The starting design is a nanobody that sits against a largely helical face of its target, the Pseudomonas prophage CP4-57 regulatory AlpA-like protein.

Target: MHLDTQKTLIRQSSLIEHLDLSRSGLDKLRKKDATFPKPIKDGPHRQATNFYVVAEVEAWIQAQIEKRDNA

Starting nanobody: EVQLVESGGGVVQPGGSLRLSCAASGFVRLLSIDYWYRQAAGIERELIARIKALGGTNYVDSVKGRFTISRDNSENTMYLQMNSLRAEDTGLYYCAKTVPDTEVDEPTIWGQGTLVTVSS

Predicted starting complex, target first:
């Protein structure tokens, strides 16, 4: 089975809505937490849209839950 | 495919409390938004509460301070604690879920509803 690329990626604007963050909140999170997934740019130019791999974000969320529960 | 099943509805007196549950089965994504809607007879279904992937919540003014949405990811279950119930809270309560994509965020998965009756 071949998965649709759109179903495995989420654009940054949708991600911040799902995570209940601001754009600046996401920027701060990325700077402070090296384990947060790295974005994929939709091209080499400065204004290229950032995307994130959904599975990586979900793994990060699960890891945060486990840290809290196991600490 | 994800399926949602509501439970916990019933008949309660004004001022009473109920706790609704929404159990999710199938492939459940952590990166999702969960919702509670309600529909009174003859009225459009209205959004009353939502909870986002990291736990951020929003409520409509009419339930703020009385209703609390929560989620237990280990049980794939979302809850609505309803306190200080009023006759106007009577209706069919639905849970709903959206999943991540590149489009505008709107619920795409719905439960069947559980009936809440506040009799006075």
């Amino acid at each position: 089975m071949h998965l649709d690329t759109q179903k495995t990626l989420i654009r940054q604007s949708s991600l911040i809505e799902h995570l209940d963050l601001s754009r600046s909140g996401l920027d701060k999170l990325r700077k402070k937490d090296a384990t947060f997934p790295k974005p994929i740019k939709d091209g080499p130019h400065r204004q290229a849209t950032n995307f994130y791999v959904v599975a990586e974000v979900e793994a990060w969320i699960q890891a945060q839950i486990e840290k809290r529960d196991n600490a | 495919e994800v399926q949602l099943v509501e439970s916990g509805g019933g008949v309660v007196q004004p001022g009473g409390s109920l706790r609704l549950s929404c159990a999710a089965s199938g492939f459940v994504r952590l990166l999702s938004i969960d919702y509670w809607y309600r529909q009174a007879a003859g009225i459009e279904r209205e959004l009353i509460a939502r909870i986002k992937a990291l736990g951020g919540t929003n409520y409509v003014d009419s339930v703020k301070g009385r209703f609390t949405i929560s989620r237990d990811n280990s049980e794939n279950t979302m809850y609505l604690q309803m306190n200080s119930l009023r006759a106007e809270d009577t209706g069919l309560y639905y849970c709903a879920k959206t999943v991540p994509d590149t489009e505008v965020d709107e619920p795409t998965i719905w439960g069947q509803g559980t009936l809440v009756t506040v009799s006075s």

Numbering is sequential along each chain rather than by an antibody scheme, and residues belong to the binder unless marked as the target's. In CDR1, Leu31 lies among target Ile10, Leu15, His18, Leu19 and Val57, while Arg29 and the backbone of Leu30 and Leu31 engage target Glu58. CDR2 places Leu54 on target Leu19, Trp60 and Ile61 and pairs Lys52 with target Asp20. In CDR3, Pro100 rests on target Ile10 and Val54.

All structures and outcomes are computed, not measured, with each effect judged by comparing predicted interfaces. Each trial is compared with the parent, the best design so far, and its mutations are kept only if it comes out ahead.

## Trial 1: Leu31 and CDR3

L31V+P100V+E103P+D105E comes out behind in the prediction. The model cannot place this variant reliably, so its contacts are unknown. Valine may reach less deeply into the hydrophobic patch that Leu31 occupies, and relocating a proline may reshape CDR3, but these effects cannot be separated.

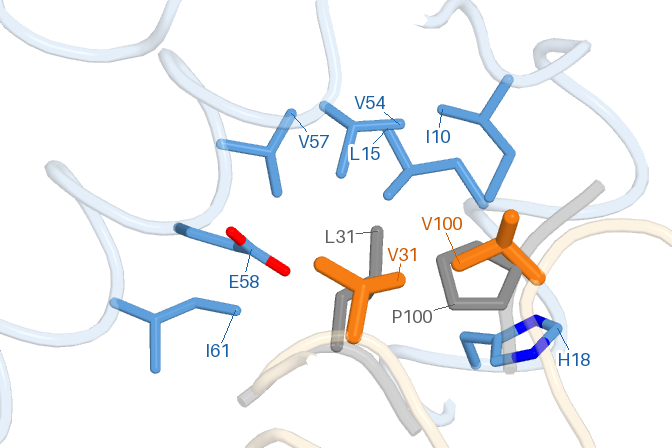
L31V and P100V near target Ile10, Leu15, His18 and Val54, with old side chains gray, new ones orange and target residues blue. Only one of the repeated predictions is pictured each time, with dashes for its possible hydrogen bonds; a bond that most other predictions lack is treated as absent in the text.

## Trial 2: Lysine at 29

R29K is less likely to bind, by the model. Arg29 lies against target Glu58 and forms a salt bridge with it, whereas the lysine variant has no dependable pose. Positive charge alone appears insufficient, and arginine's broad, flat end may matter.

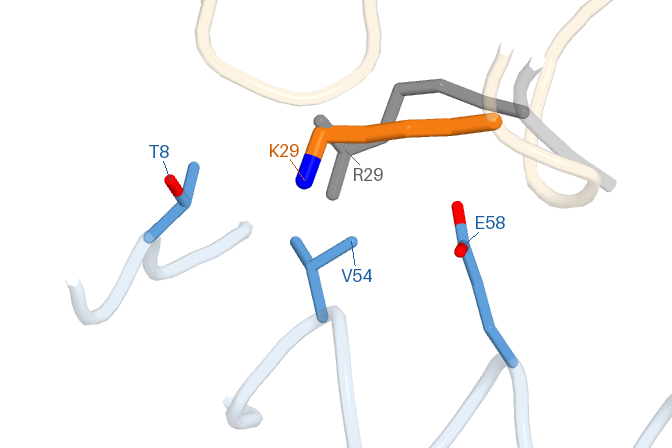
R29K beside target Thr8, Val54 and Glu58.

## Trial 3: Tyrosine at 29

R29Y comes out ahead in the prediction and becomes the parent. The salt bridge is gone, but the ring covers target Val54 as well as Glu58, suggesting that a flat packing surface is worth more here than charge. Leu31 also trades packing against target Glu58 for Ile61, and Thr98 gains a hydrogen bond to target His18.

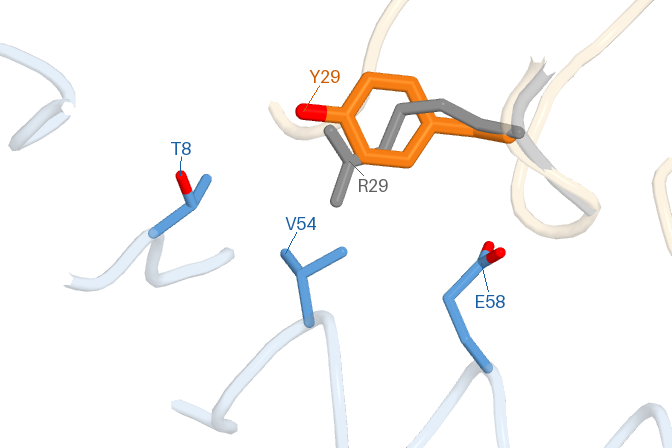
R29Y beside target Thr8, Val54 and Glu58.

## Trial 4: Aspartate at 31

With L31D, the model finds binding far less likely. Leu31 fills a mostly nonpolar patch that includes target Ile10, Leu15, Leu19, Val57 and Ile61, and no trustworthy complex emerges with aspartate. Burying a carboxylate there, close to target Glu58, is probably costly.

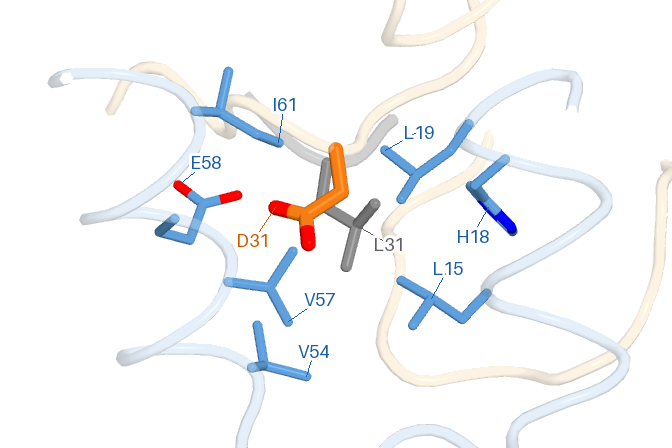
L31D laid onto the parent's pose, among target Leu15, Leu19, Val57 and Ile61.

## Trial 5: Glutamate at 101

D101E comes out about level in the prediction, so the parent stays. In CDR3, Asp101 contacts target Ile10 and forms a salt bridge with target Arg11, while glutamate only grazes target Thr8. Lys52 loses its hydrogen bond to the backbone of target Glu17, but both it and Asp105 gain packing against that residue, which may offset the losses.

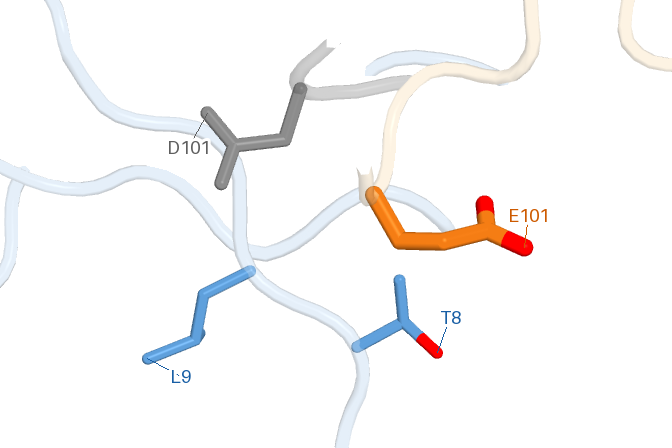
D101E near target Thr8 and Leu9, with the parent laid onto the new pose.

## Trial 6: Asn58 and CDR3

N58K+V99I+E106T+P107V is far more likely to bind, by the model, and all four mutations pass into the parent. Only position 106 gains a contact of its own: glutamate had no lasting partner, whereas threonine, uncharged and bearing a methyl group, rests on target Ile10. Position 99 still just brushes target His18, and positions 58 and 107 remain without stable contacts.

Elsewhere, Lys52 gains packing against target Glu17, Thr102 meets target Thr8, and the hydrogen bond from Thr98 to target His18 now uses the backbone. E106T is a plausible contributor, but it is not tested alone.

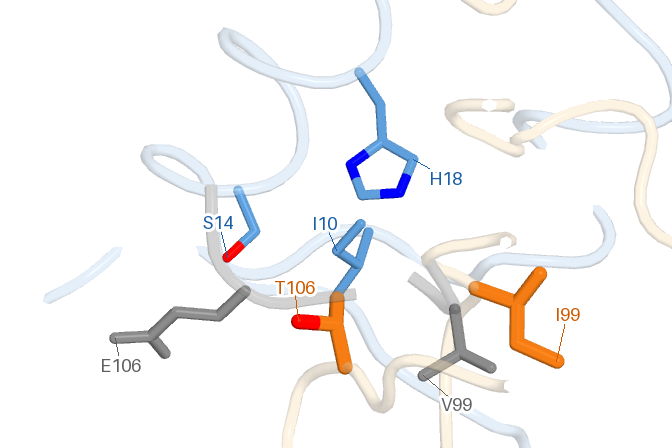
E106T and V99I near target Ile10, Ser14 and His18, with the previous parent laid onto the new pose.

## Trial 7: All three loops

Y29F+I33V+L54F+D105G falls far behind in the prediction, and its placement is uncertain. In the current parent, Asp105 hydrogen-bonds to target Ser14 and the backbone of target Arg11, and glycine has no side chain to do so. The missing hydroxyl at 29, smaller residue at 33 and bulkier one at 54 could also contribute.

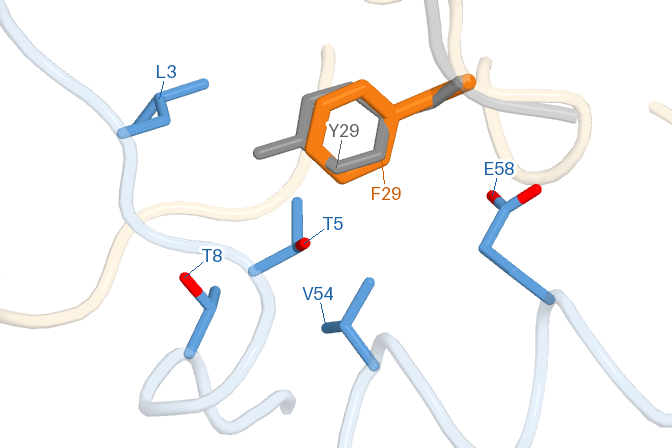
Y29F near target Thr8, Val54 and Glu58.

## Trial 8: CDR1 and Asp101

By the model, V28N+L30Q+I33S+D101N is less likely to bind. Gln30 keeps the backbone bond to target Glu58 and adds a hydrogen bond to target Gln62, but loses leucine's packing against both and against target Ile61. Ser33 likewise replaces packing against target Glu17 and His18 with hydrogen bonds to the histidine. Positions 28 and 101 stay marginal, and Lys52 loses its salt bridge to target Asp20. The new polar bonds apparently do not repay these losses.

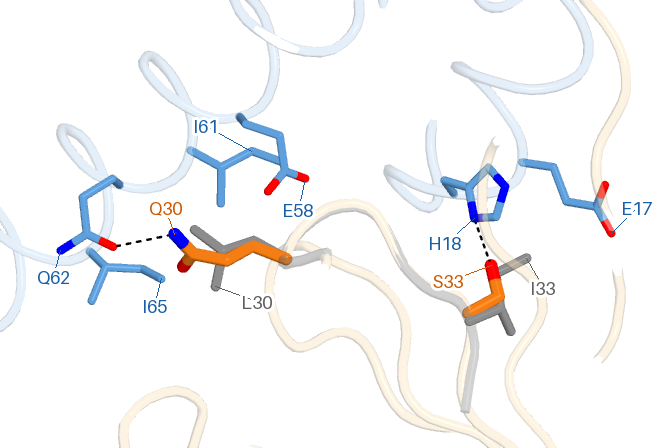
L30Q and I33S with target Glu17, His18, Glu58, Ile61 and Gln62.

## Trial 9: CDR2 and CDR3

The prediction puts A53I+L54I+I99T+E103D far behind. The binder shifts, position 53 loses its backbone hydrogen bond with target His18, and Ile54 retains target Leu19 but not Trp60 or Ile61. Leu31 also leaves target Ile10, and neither new CDR3 residue holds a contact. Two adjacent beta-branched side chains may fit poorly in CDR2, although neither is isolated.

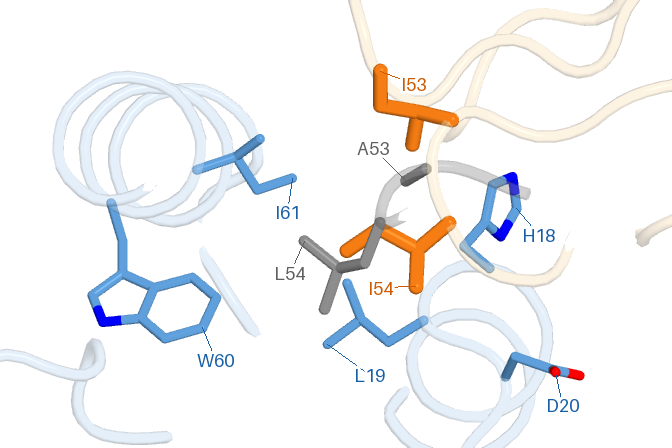
L54I and A53I near target His18, Leu19, Trp60 and Ile61.

## Trial 10: CDR1 and CDR2

L31G+I33L+R50Y+K52R is much less likely to bind, by the model, which settles on no clear arrangement. Glycine removes the Leu31 side chain altogether, and arginine may disturb the salt bridges that Lys52 makes with target Glu17 and Asp20. Each mutation's share is unknown.

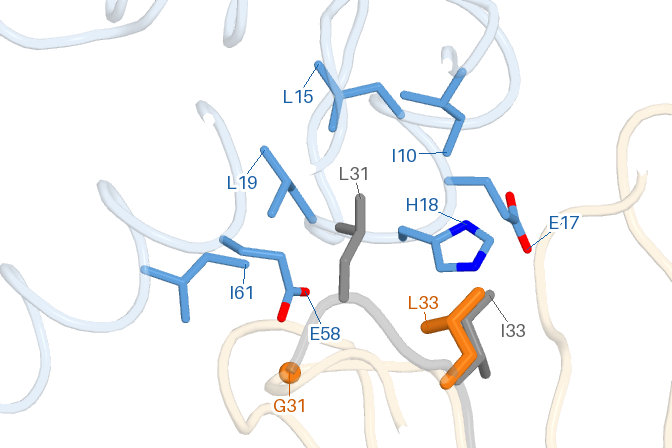
L31G and I33L laid onto the parent's pose, near target Leu15, Glu17, His18 and Leu19.

## Trial 11: Aromatic side chains

L30W+L54Y+T98H+I99Y comes out far behind in the prediction, with no reliable contacts to inspect. In the parent, both leucines lean on target Ile61, while Thr98 and Ile99 sit by target His18. Four larger rings may crowd these sites.

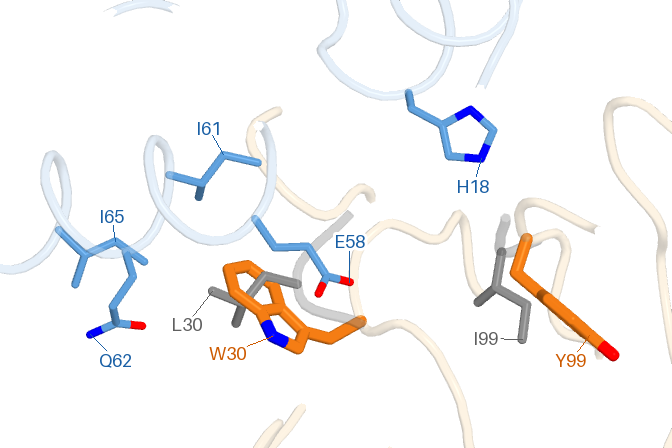
L30W and I99Y near target His18, Glu58, Ile61 and Gln62.

## Trial 12: CDR1 and CDR3

For L31N+S32Y+E103V+D105L, the model makes binding far less likely and leaves the pose unresolved. The set puts a polar amide at Leu31's hydrophobic site and a nonpolar side chain where Asp105 bonds to target Arg11 and Ser14. Either mismatch could matter, while Ser32 and Glu103 have little or no contact to lose.

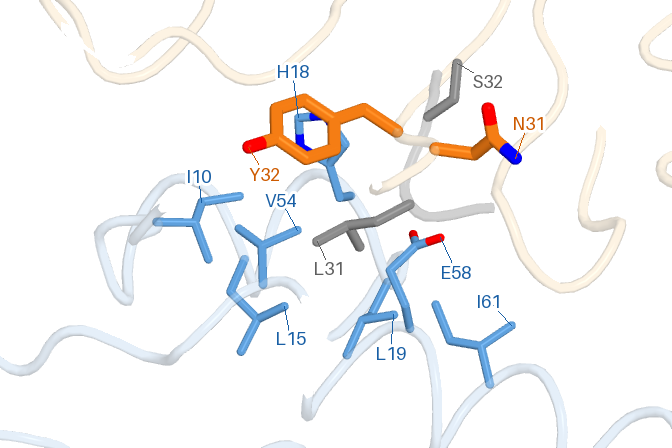
L31N and S32Y laid onto the parent's pose, near target Ile10, Leu15, His18 and Leu19.

## Trial 13: Serine at 31

L31S trails the parent in the prediction. Serine makes hydrogen bonds with target His18 and Glu58 but gives up all of leucine's packing, and Tyr29 and Leu30 no longer press against target Glu58. A small neutral group seems less disruptive here than aspartate, yet neither substitutes for hydrophobic bulk.

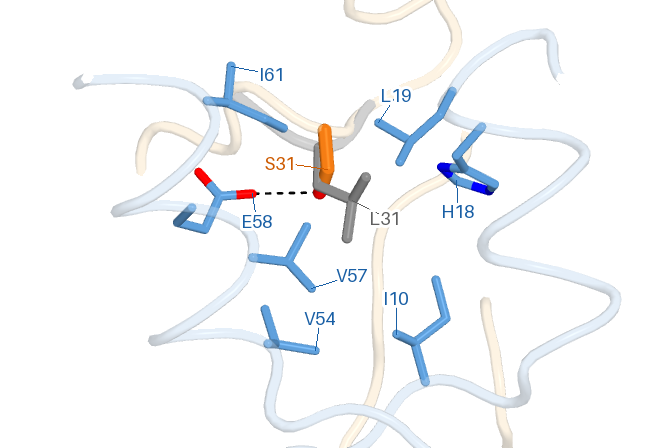
L31S among target Ile10, His18, Leu19, Val57 and Glu58.

## Trial 14: Methionine at 100

P100M makes binding far less likely, by the model. Pro100 rests on target Val54, and the methionine variant cannot be positioned with confidence. Since methionine is also nonpolar, proline's compact shape or its restraint on the CDR3 backbone is probably what counts.

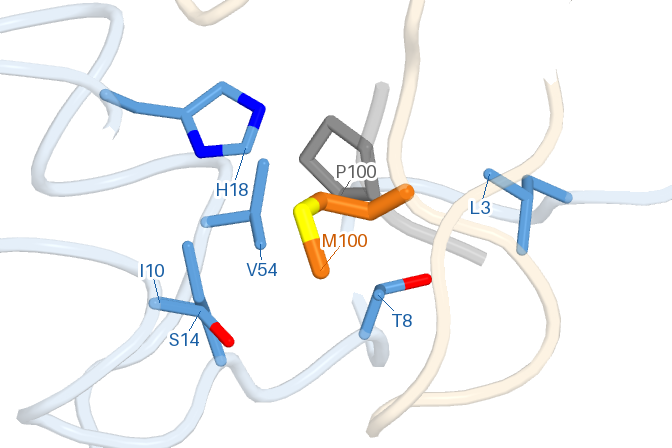
P100M near target Ile10, His18 and Val54.

## Trial 15: Positions 29, 33, 56 and 98

Y29N+I33L+G56Y+T98Q lands far behind in the prediction. It removes the ring lying on target Val54 and Glu58, alters two partners of target His18, and adds bulk near target Asp20. Without a credible pose, the cause cannot be narrowed further.

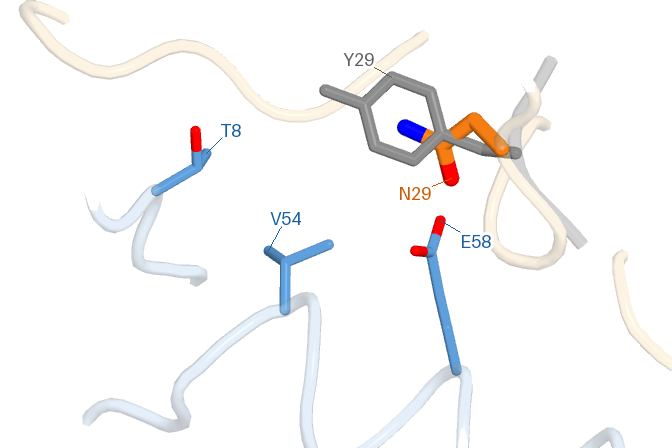
Y29N beside target Thr8, Val54 and Glu58.

## Trial 16: Serine at 105

The model rates D105S far less likely to bind. Asp105 lies against target Arg11 and hydrogen-bonds to its backbone and to target Ser14, whereas serine keeps none of this. Thr102 also leaves target Thr8, though Val104 picks up target Phe51. Serine probably lacks the reach and charge to hold this part of CDR3 in place.

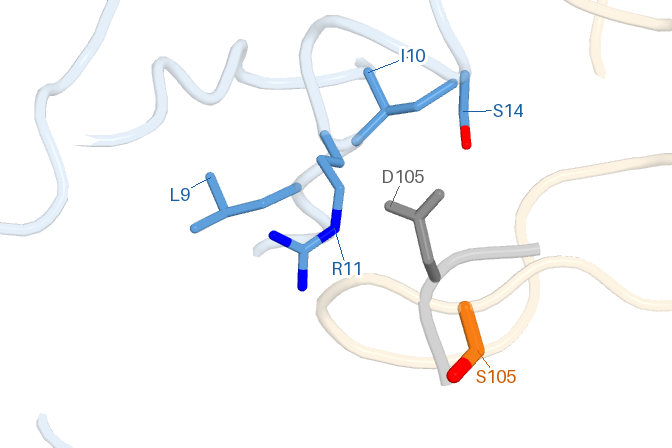
D105S near target Leu9, Ile10, Arg11 and Ser14.

## Trial 17: Larger nonpolar side chains

L30F+S32L+T102F+T106L comes out far behind in the prediction, and no well-defined complex results. Leu30 fits against target Glu58, Ile61 and Gln62 in the parent, and the two threonines against target Thr8 and Ile10. Their replacements may be too large, although no single mutation can be blamed.

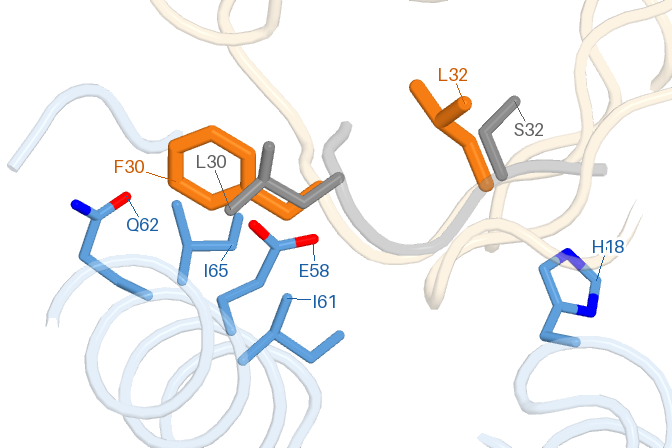
L30F and S32L near target His18, Glu58, Ile61 and Gln62.

## Trial 18: Isoleucine at 101

With D101I, binding is much less likely, by the model. Aspartate only skims target Thr8 and Leu9 in this parent, and isoleucine adds equally faint contact with target Met1 and Leu3, so the direct contacts explain little. The effect may pass through the loop, since Thr102 leaves target Thr8 and Asp105 loses its bond to the backbone of target Arg11.

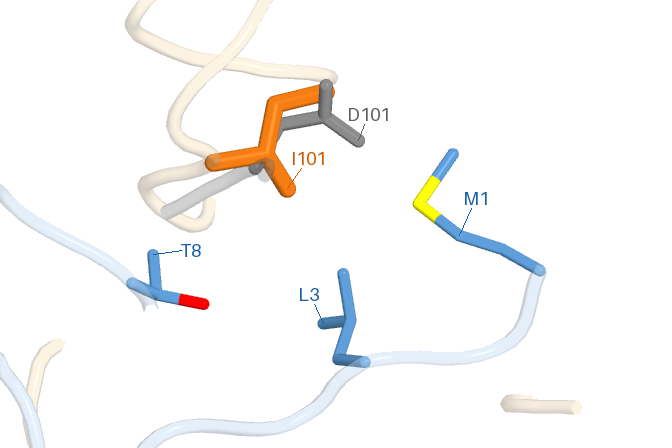
D101I near target Met1, Leu3 and Thr8.

## The final design and the target's preferences

The best design is that of trial 6, carrying R29Y+N58K+V99I+E106T+P107V. It comes out far ahead of the start in the prediction, with a moderately confident interface.

Final nanobody: EVQLVESGGGVVQPGGSLRLSCAASGFVYLLSIDYWYRQAAGIERELIARIKALGGTKYVDSVKGRFTISRDNSENTMYLQMNSLRAEDTGLYYCAKTIPDTEVDTVTIWGQGTLVTVSS

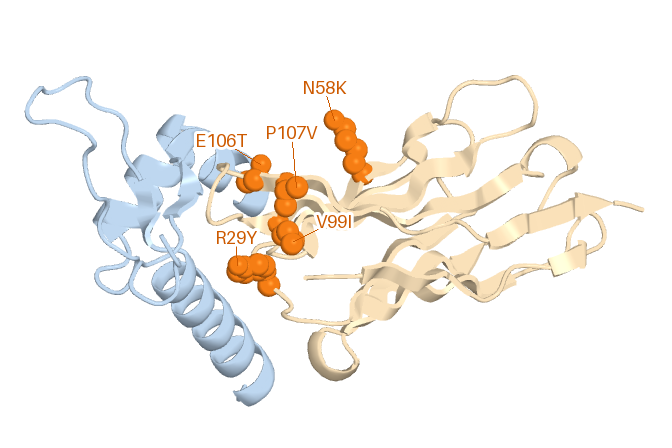
The final complex, with the target pale blue, the binder pale orange and the side chains that differ from the start as orange spheres.

The predictions favor a hydrophobic center, with leucine at 31 in the patch around target Leu15, Leu19 and Val57, and with tyrosine at 29 and proline at 100 against target Val54. Around it, they favor aspartate at 105 for target Arg11 and Ser14, and an acidic residue over isoleucine at 101. Single mutations support each of these choices.

Contacts and combined mutations give weaker support to medium-sized aliphatic residues at 30, 33 and 54, lysine at 52 for target Glu17 and Asp20, Ala53 and Thr98 for backbone bonds with target His18, and threonines at 102 and 106 against target Thr8 and Ile10. The predictions argue against polar or charged residues at 31, shortening Asp105 and swapping Pro100 for a flexible side chain and, less certainly, against trading packing for hydrogen bonds or adding several bulky groups to the interface.